A lone tryptophan marks this site on the GTP-binding protein Era from Salipiger, projecting from a helix beside a set of strands and loops. An 86-residue minibinder was modelled against that surface, meeting it with its first and third helices.

Target sequence: MTMALATMAGAETLYVPTIHALQGDGSYRDSPLKGSEQGVSLGECQSQAKRWKAKNAQAIALAQESLGGARRDAAIEVSCEKL

Starting binder: NLSAKEKELIIFKIRSRIWNIRAKPALKMLKSKKKRRRYKKEWEKLLKEAKKSKDKRKMLEKLQSLLFDIFADVFAEDNAAADDDD

Predicted structure:
């Protein structure tokens, strides 16, 4: 186990890009983006979220259209969760 | 002047058609052939049940619920492949 005490001068808050997908029972499936579970900078988290959304844009749009109305944004969300 | 029953049936016909149209591309987005085949069978079974059911509103809710289970698996499969570096 490696201690990082020597790097406190450069320490930054770490974030985990997390996918929140609405399920059929109305609950959310919350999944950290694979490969970033250890946390990344806010800027990198936002970049990874953007790339994931772009890669999945067709599926996201279809899910949003299927939910419809004022609730369309509830279908899928990617947040940056502070560690 | 349409009765409540006639309005309910019209709503069912329109929405069940929309859900069926949306289920096709959702199923194609699943990578797993086993999951795709299973969900397709479940979808077809539920749609047949919905056409016979007296409670059209409940059946529409079940169709929407199944559609969102499919989407959740699509997103889960893509996340599982996130270590693909291209």

The structures, and whether a change helped, hurt or preserved binding, were computed rather than measured.

The first trial made Asp69Leu and Ala82Met in the binder. Asp69, in helix 3, hydrogen-bonded to the backbone of target Gly24, while loop residue Ala82 had no lasting contact. The variant was likely a far poorer binder than the baseline, here the starting design. No reliable pose emerged, perhaps partly because leucine cannot make that hydrogen bond.

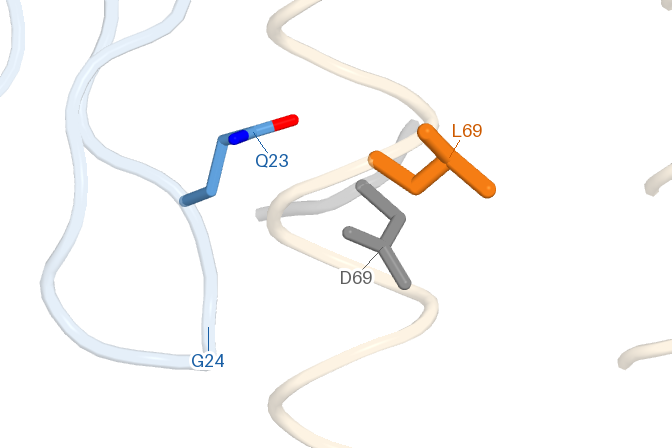
Asp69Leu beside target Gln23 and Gly24, with the old side chain gray, the new one orange and the target residues blue. Each close-up shows one of several predicted models, with close polar atoms joined by dashes; the text goes by what most predictions agree on, which may be fewer bonds.

Trial 2 paired Pro25Met in helix 1 with Asp78Gln in helix 3. Pro25 rested on target Leu62; Asp78 hydrogen-bonded to target Trp52 and Asn56 and formed a salt bridge with Lys55. This binder was predicted to outbind the baseline by a wide margin, and replaced it. Met25 still met Leu62, while Gln78 lay against Trp52 and Asn56, its backbone bonding to the tryptophan. Removing proline may have steadied the helix, though neither change was tested alone.

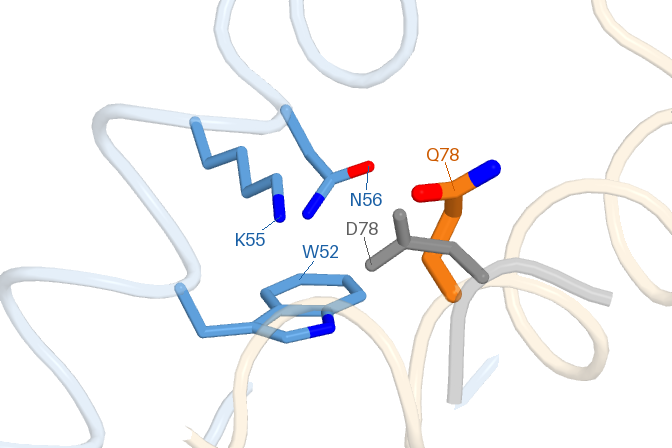
Asp78Gln with target Trp52, Lys55 and Asn56.

Trial 3 made Met25Leu and Phe75Trp. Met25 touched target Leu62, and Phe75, in helix 3, filled a target pocket lined by Ala21, Trp52, Ala59, Ile60, Ala63 and Ile76. Predicted affinity declined steeply from the baseline. The binder could not be placed with confidence, possibly because an indole was too large for the pocket.

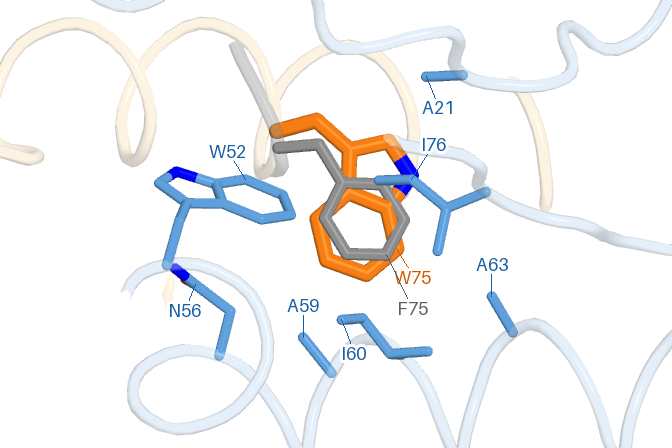
Phe75Trp among target Ala21, Trp52, Ile60 and Ile76.

Trial 4 put Phe71Asp and Asn79Tyr into helix 3. Phe71 covered target Leu62, Ala63 and Ser66; Asn79 touched target Leu33 and bonded to the backbone of Pro32. The variant was computed to be a much weaker binder than the baseline. It had no dependable pose. A charge against nonpolar surface, or a bulky ring against the target loop, could have been responsible.

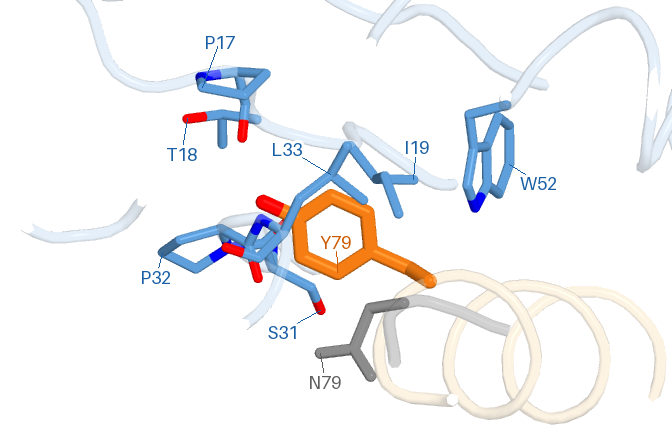
Asn79Tyr, laid onto the earlier design's pose, near target Ile19, Pro32, Leu33 and Trp52.

Trial 5 combined Phe75Leu, in the pocket, with Gln78Asp, where glutamine lay against target Trp52 and Asn56. The result was likely a poorer binder than the baseline. Asp78 recovered its hydrogen bonds and salt bridge, but Leu75 no longer reached target Ala21, Ala59, Ile60 or Ala63, suggesting an underfilled pocket.

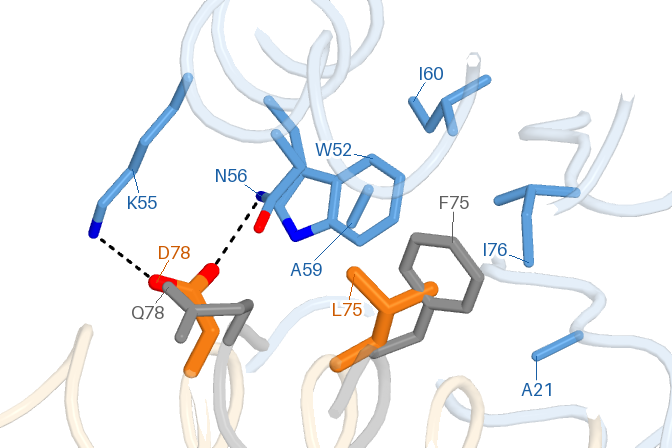
Phe75Leu and Gln78Asp with target Trp52, Lys55, Asn56 and Ile76.

Trial 6 changed the same pocket residue with Phe75Ile and added Asp83Asn, where the binder's loop leaned on target Lys34. This binder was expected to underperform the baseline. Ile75 kept only target Ala21, Trp52 and Ile76, and Asn83 merely grazed Lys34. Again, the smaller side chain probably left space unfilled.

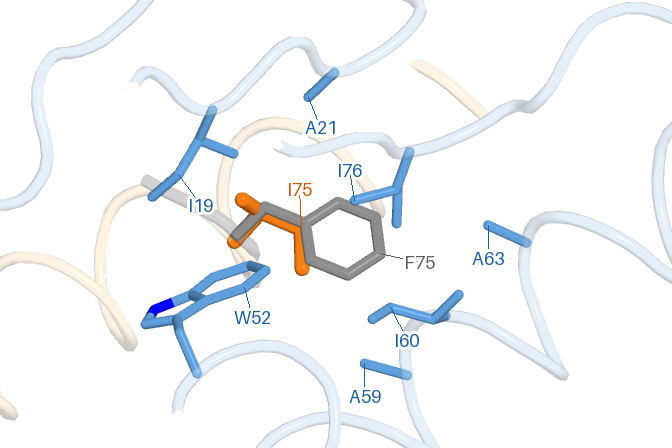
Phe75Ile among target Ala21, Trp52, Ile60 and Ile76.

Trial 7 brought together Met25Leu, at the contact with target Leu62, and Gln78Asp, at the contact with target Trp52 and Asn56. Modelled affinity fell below the baseline. Leu25 stayed on Leu62, but Asp78 found no stable partner, which may explain the decline. Since a pose survived with Leu25, the tryptophan seemed the likelier culprit in trial 3.

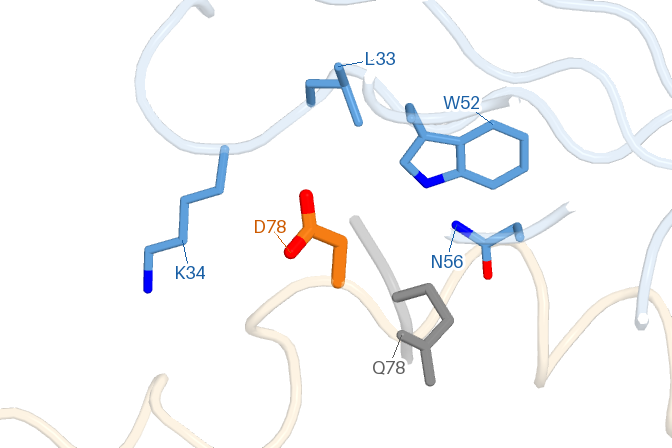
Gln78Asp near target Lys34, Trp52 and Asn56.

Trial 8 made Arg22Gln, Ser65Ala, Gln78Asp and Asn79Gly. Arg22, in helix 1, ran along target Leu62, Glu65 and Ser66, and Ser65, in helix 3, bonded to the backbone of target Gly24. Gln78 met target Trp52 and Asn56, and Asn79 met Pro32 and Leu33. The variant was a weaker binder than the baseline by prediction. Gln22 and Asp78 hydrogen-bonded to target Ser66 and Trp52 respectively, but Gly79 only skimmed the target loop. Glycine may also have loosened the helix end.

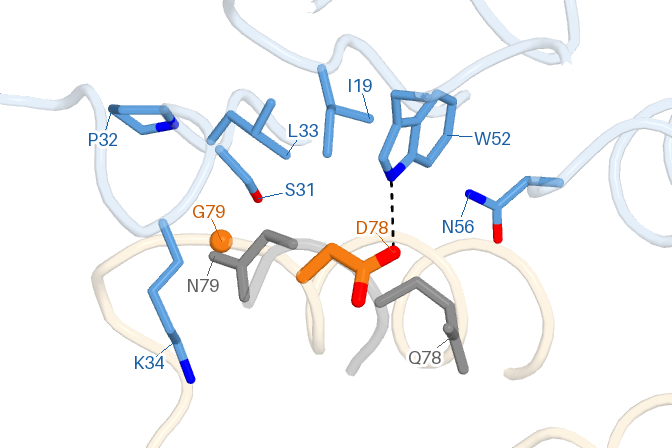
Gln78Asp and Asn79Gly beside target Pro32, Leu33, Lys34 and Trp52.

Trial 9 paired Arg22Ala with Phe68Ile. Arg22 lay along the target helix, bonding to the backbone of Glu65, while Phe68, in helix 3, sat among target Leu22, Ala63, Ser66 and Leu67. Predicted binding was about on par with the baseline. Ala22 kept little contact, whereas Ile68 held target Leu22 and Leu67 and added Gln23, Gly24 and Arg71. Apparently neither original side chain was indispensable, although the effects could have offset each other.

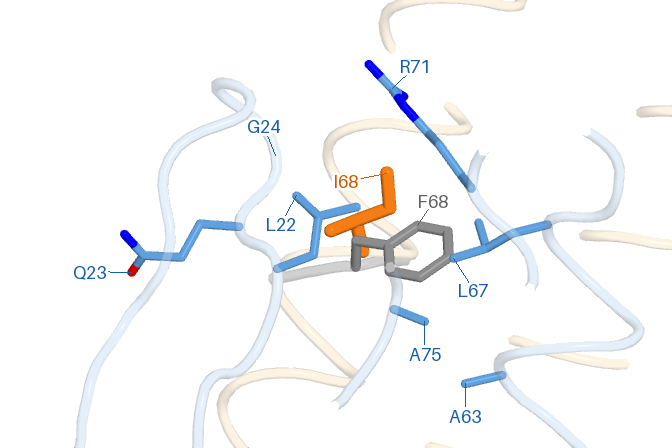
Phe68Ile with target Leu22, Gln23, Gly24, Leu67 and Arg71.

Trial 10 made Ser65Ala, at the hydrogen bond to target Gly24, and Phe71Leu, where the ring covered target Leu62, Ala63 and Ser66. This binder was computed to outbind the baseline, and both changes were carried forward. Ala65 still touched Gly24, Leu71 retained Leu62 and Ala63, and binder Phe68 gained target Gln23. The contacts hardly explain the gain; the greater helix propensity of both new residues might.

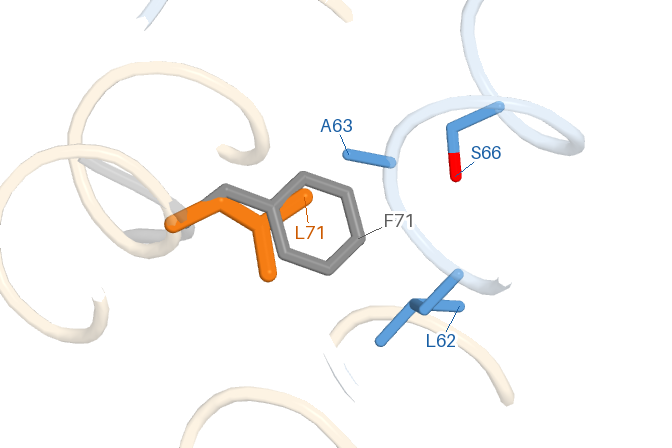
Phe71Leu against target Leu62, Ala63 and Ser66.

Trial 11 put Arg22Tyr and Ala26Arg into helix 1. Arg22 spanned target Leu62, Glu65 and Ser66, and Ala26 just brushed Leu62. Predicted affinity dropped sharply from the new baseline. Tyr22 bonded to the backbone of target Ala59 and Arg26 made scant contact, while binder Met29 and Leu71 both lost Leu62. The bulky pair may have disturbed the packing around that leucine.

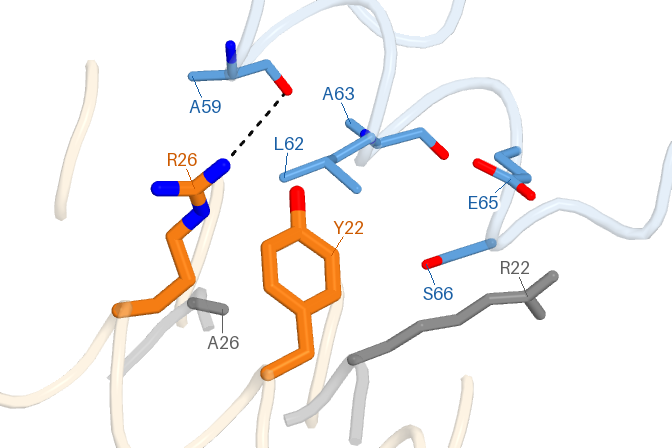
Arg22Tyr and Ala26Arg along target Ala59, Leu62, Glu65 and Ser66.

Trial 12 made Met29Glu and Leu67Gln. Met29, in helix 1, covered target Gln58, Ala59 and Leu62; binder Leu67, in helix 3, grazed target Ser66. The variant was modelled as a far weaker binder than the baseline. Glu29 hydrogen-bonded to Gln58 and Gln67 to Ser66, but packing was lost at binder positions 19, 22, 29 and 68. Exposed hydrogen bonds probably could not repay that loss.

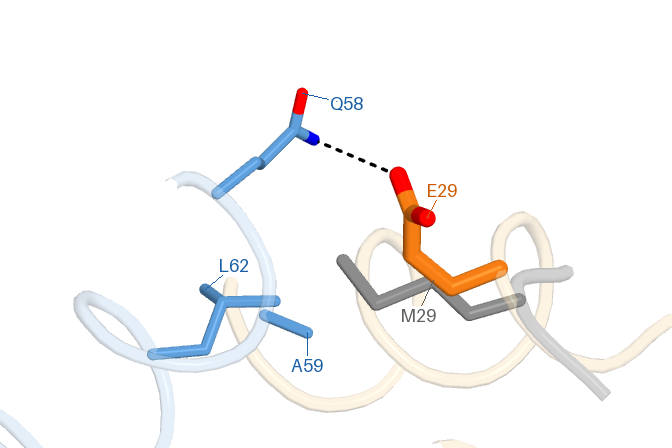
Met29Glu beside target Gln58, Ala59 and Leu62.

Trial 13 combined Ala26Ile, on the fringe of target Leu62, with Phe68Tyr, whose original ring met target Leu22, Gln23, Ala63, Ser66 and Leu67. This was likely a much poorer binder than the baseline. Ile26 reached Leu62 and Tyr68 bonded to the backbone of target Ala63 and Leu67, yet binder Trp19 and Arg22 lost Ser66, and Leu71 lost Leu62. As in trial 11, bulk at position 26 may have displaced neighbours, though the added hydroxyl could also have been costly.

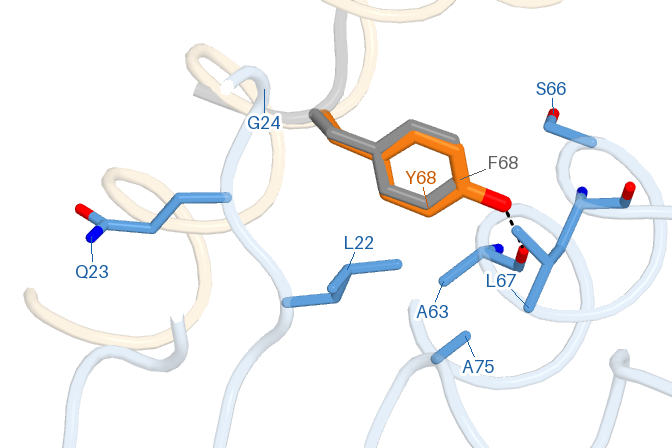
Phe68Tyr among target Leu22, Gln23, Ala63, Ser66 and Leu67.

Trial 14 made Arg22Gln, Lys41Arg, Phe68Met and Gln78Asp. Arg22 lay along the target helix, Phe68 between that helix and a strand, and Gln78 on target Asn56; Lys41, in helix 2, had no regular partner. The binder was predicted to fall short of the baseline. Gln22 and Asp78 made polar contacts and Arg41 stayed unengaged, but Met68 touched its surroundings only lightly, so looser packing was a plausible cause.

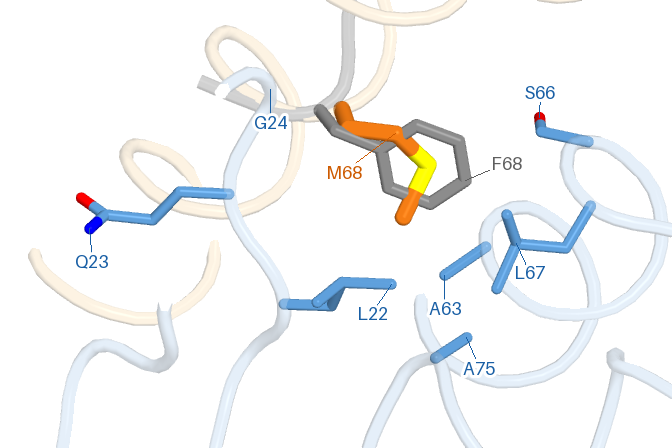
Phe68Met with target Leu22, Gln23, Ala63, Ser66 and Leu67.

Trial 15 replaced two rings: Phe68Pro, beside target Leu22 and Leu67, and Phe75Leu, in the pocket by target Trp52. Computed affinity showed a large decline from the baseline. Pro68 lost both target leucines, and Leu75 lost target Ala21, Ile60 and Ala63. Proline probably strained helix 3 as well.

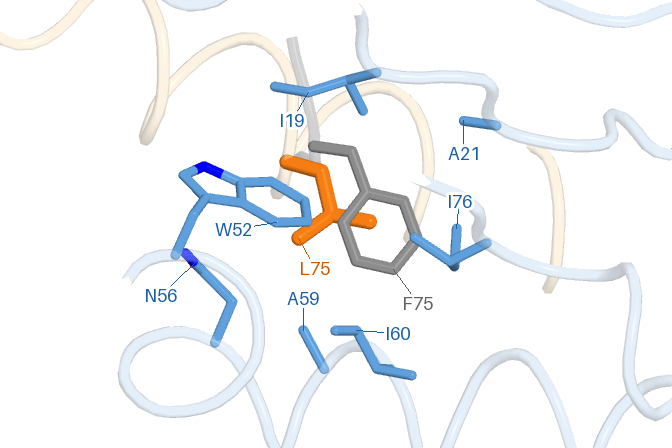
Phe75Leu among target Ala21, Trp52, Asn56, Ala59 and Ile76.

Trial 16 made Ile18Lys, Trp19Phe and Arg22Leu in helix 1, with Asn79Ala in helix 3. Ile18 had no consistent contact, Trp19 rested on target Ser66, Arg22 on target Leu62, Glu65 and Ser66, and Asn79 on target Ile19 and Leu33. The variant was predicted to be a stronger binder than the baseline, and all four changes were kept. Lys18 formed a salt bridge with Glu65, Phe19 only brushed Ser66, and binder Leu22 preserved the arginine's packing. Ala79 met target Ser31 and made a main-chain hydrogen bond with Lys34. The charge pair and the fit against the loop may both have helped, but no change was isolated.

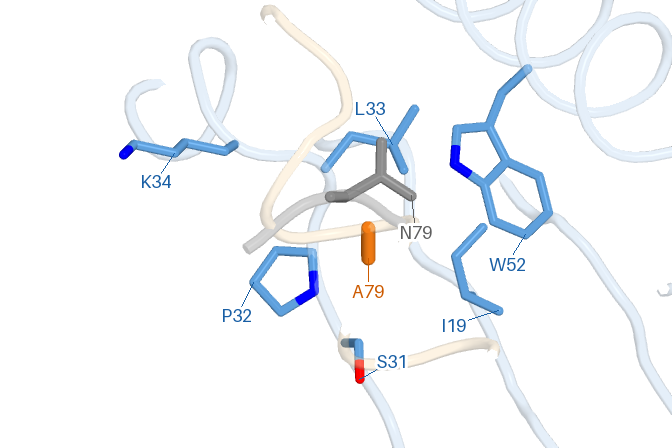
Asn79Ala beside target Ser31, Pro32, Leu33 and Lys34.

That design was the best overall, predicted to bind far better than the start. It carried Ile18Lys, Trp19Phe, Arg22Leu, Pro25Met, Ser65Ala, Phe71Leu, Asp78Gln and Asn79Ala.

Final binder: NLSAKEKELIIFKIRSRKFNILAKMALKMLKSKKKRRRYKKEWEKLLKEAKKSKDKRKMLEKLQALLFDILADVFAEQAAAADDDD

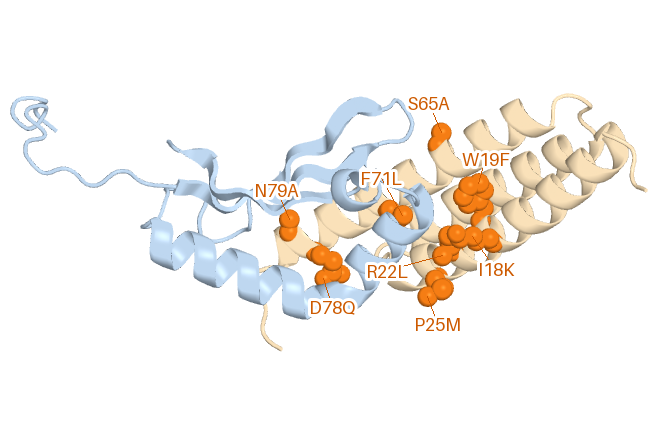
The whole final complex, with the target pale blue, the binder pale orange and side chains that differ from the start as orange spheres.

Bearing in mind that changes always came in groups, the predictions favored a largely nonpolar interface anchored by binder Phe75 in the pocket beside target Trp52. Around target Leu62 they favored methionine at binder positions 25 and 29 and leucine at 22 and 71. Position 68 suited phenylalanine, or possibly isoleucine, while alanine suited 65 and 79, next to the target loops. The favored polar contacts joined binder Lys18 to target Glu65, Gln78 to target Trp52 and Asn56, and Asp69 to the backbone of target Gly24; binder Asp73 paired with target Arg29 but was never varied.

The predictions disfavored designs with a larger or smaller residue at binder position 75, bulk at 26, acid at 29, 71 or 78, leucine at 69, tyrosine or glycine at 79, or proline, tyrosine or methionine at 68. Designs that gained hydrogen bonds while giving up nonpolar packing were repeatedly predicted to bind less well.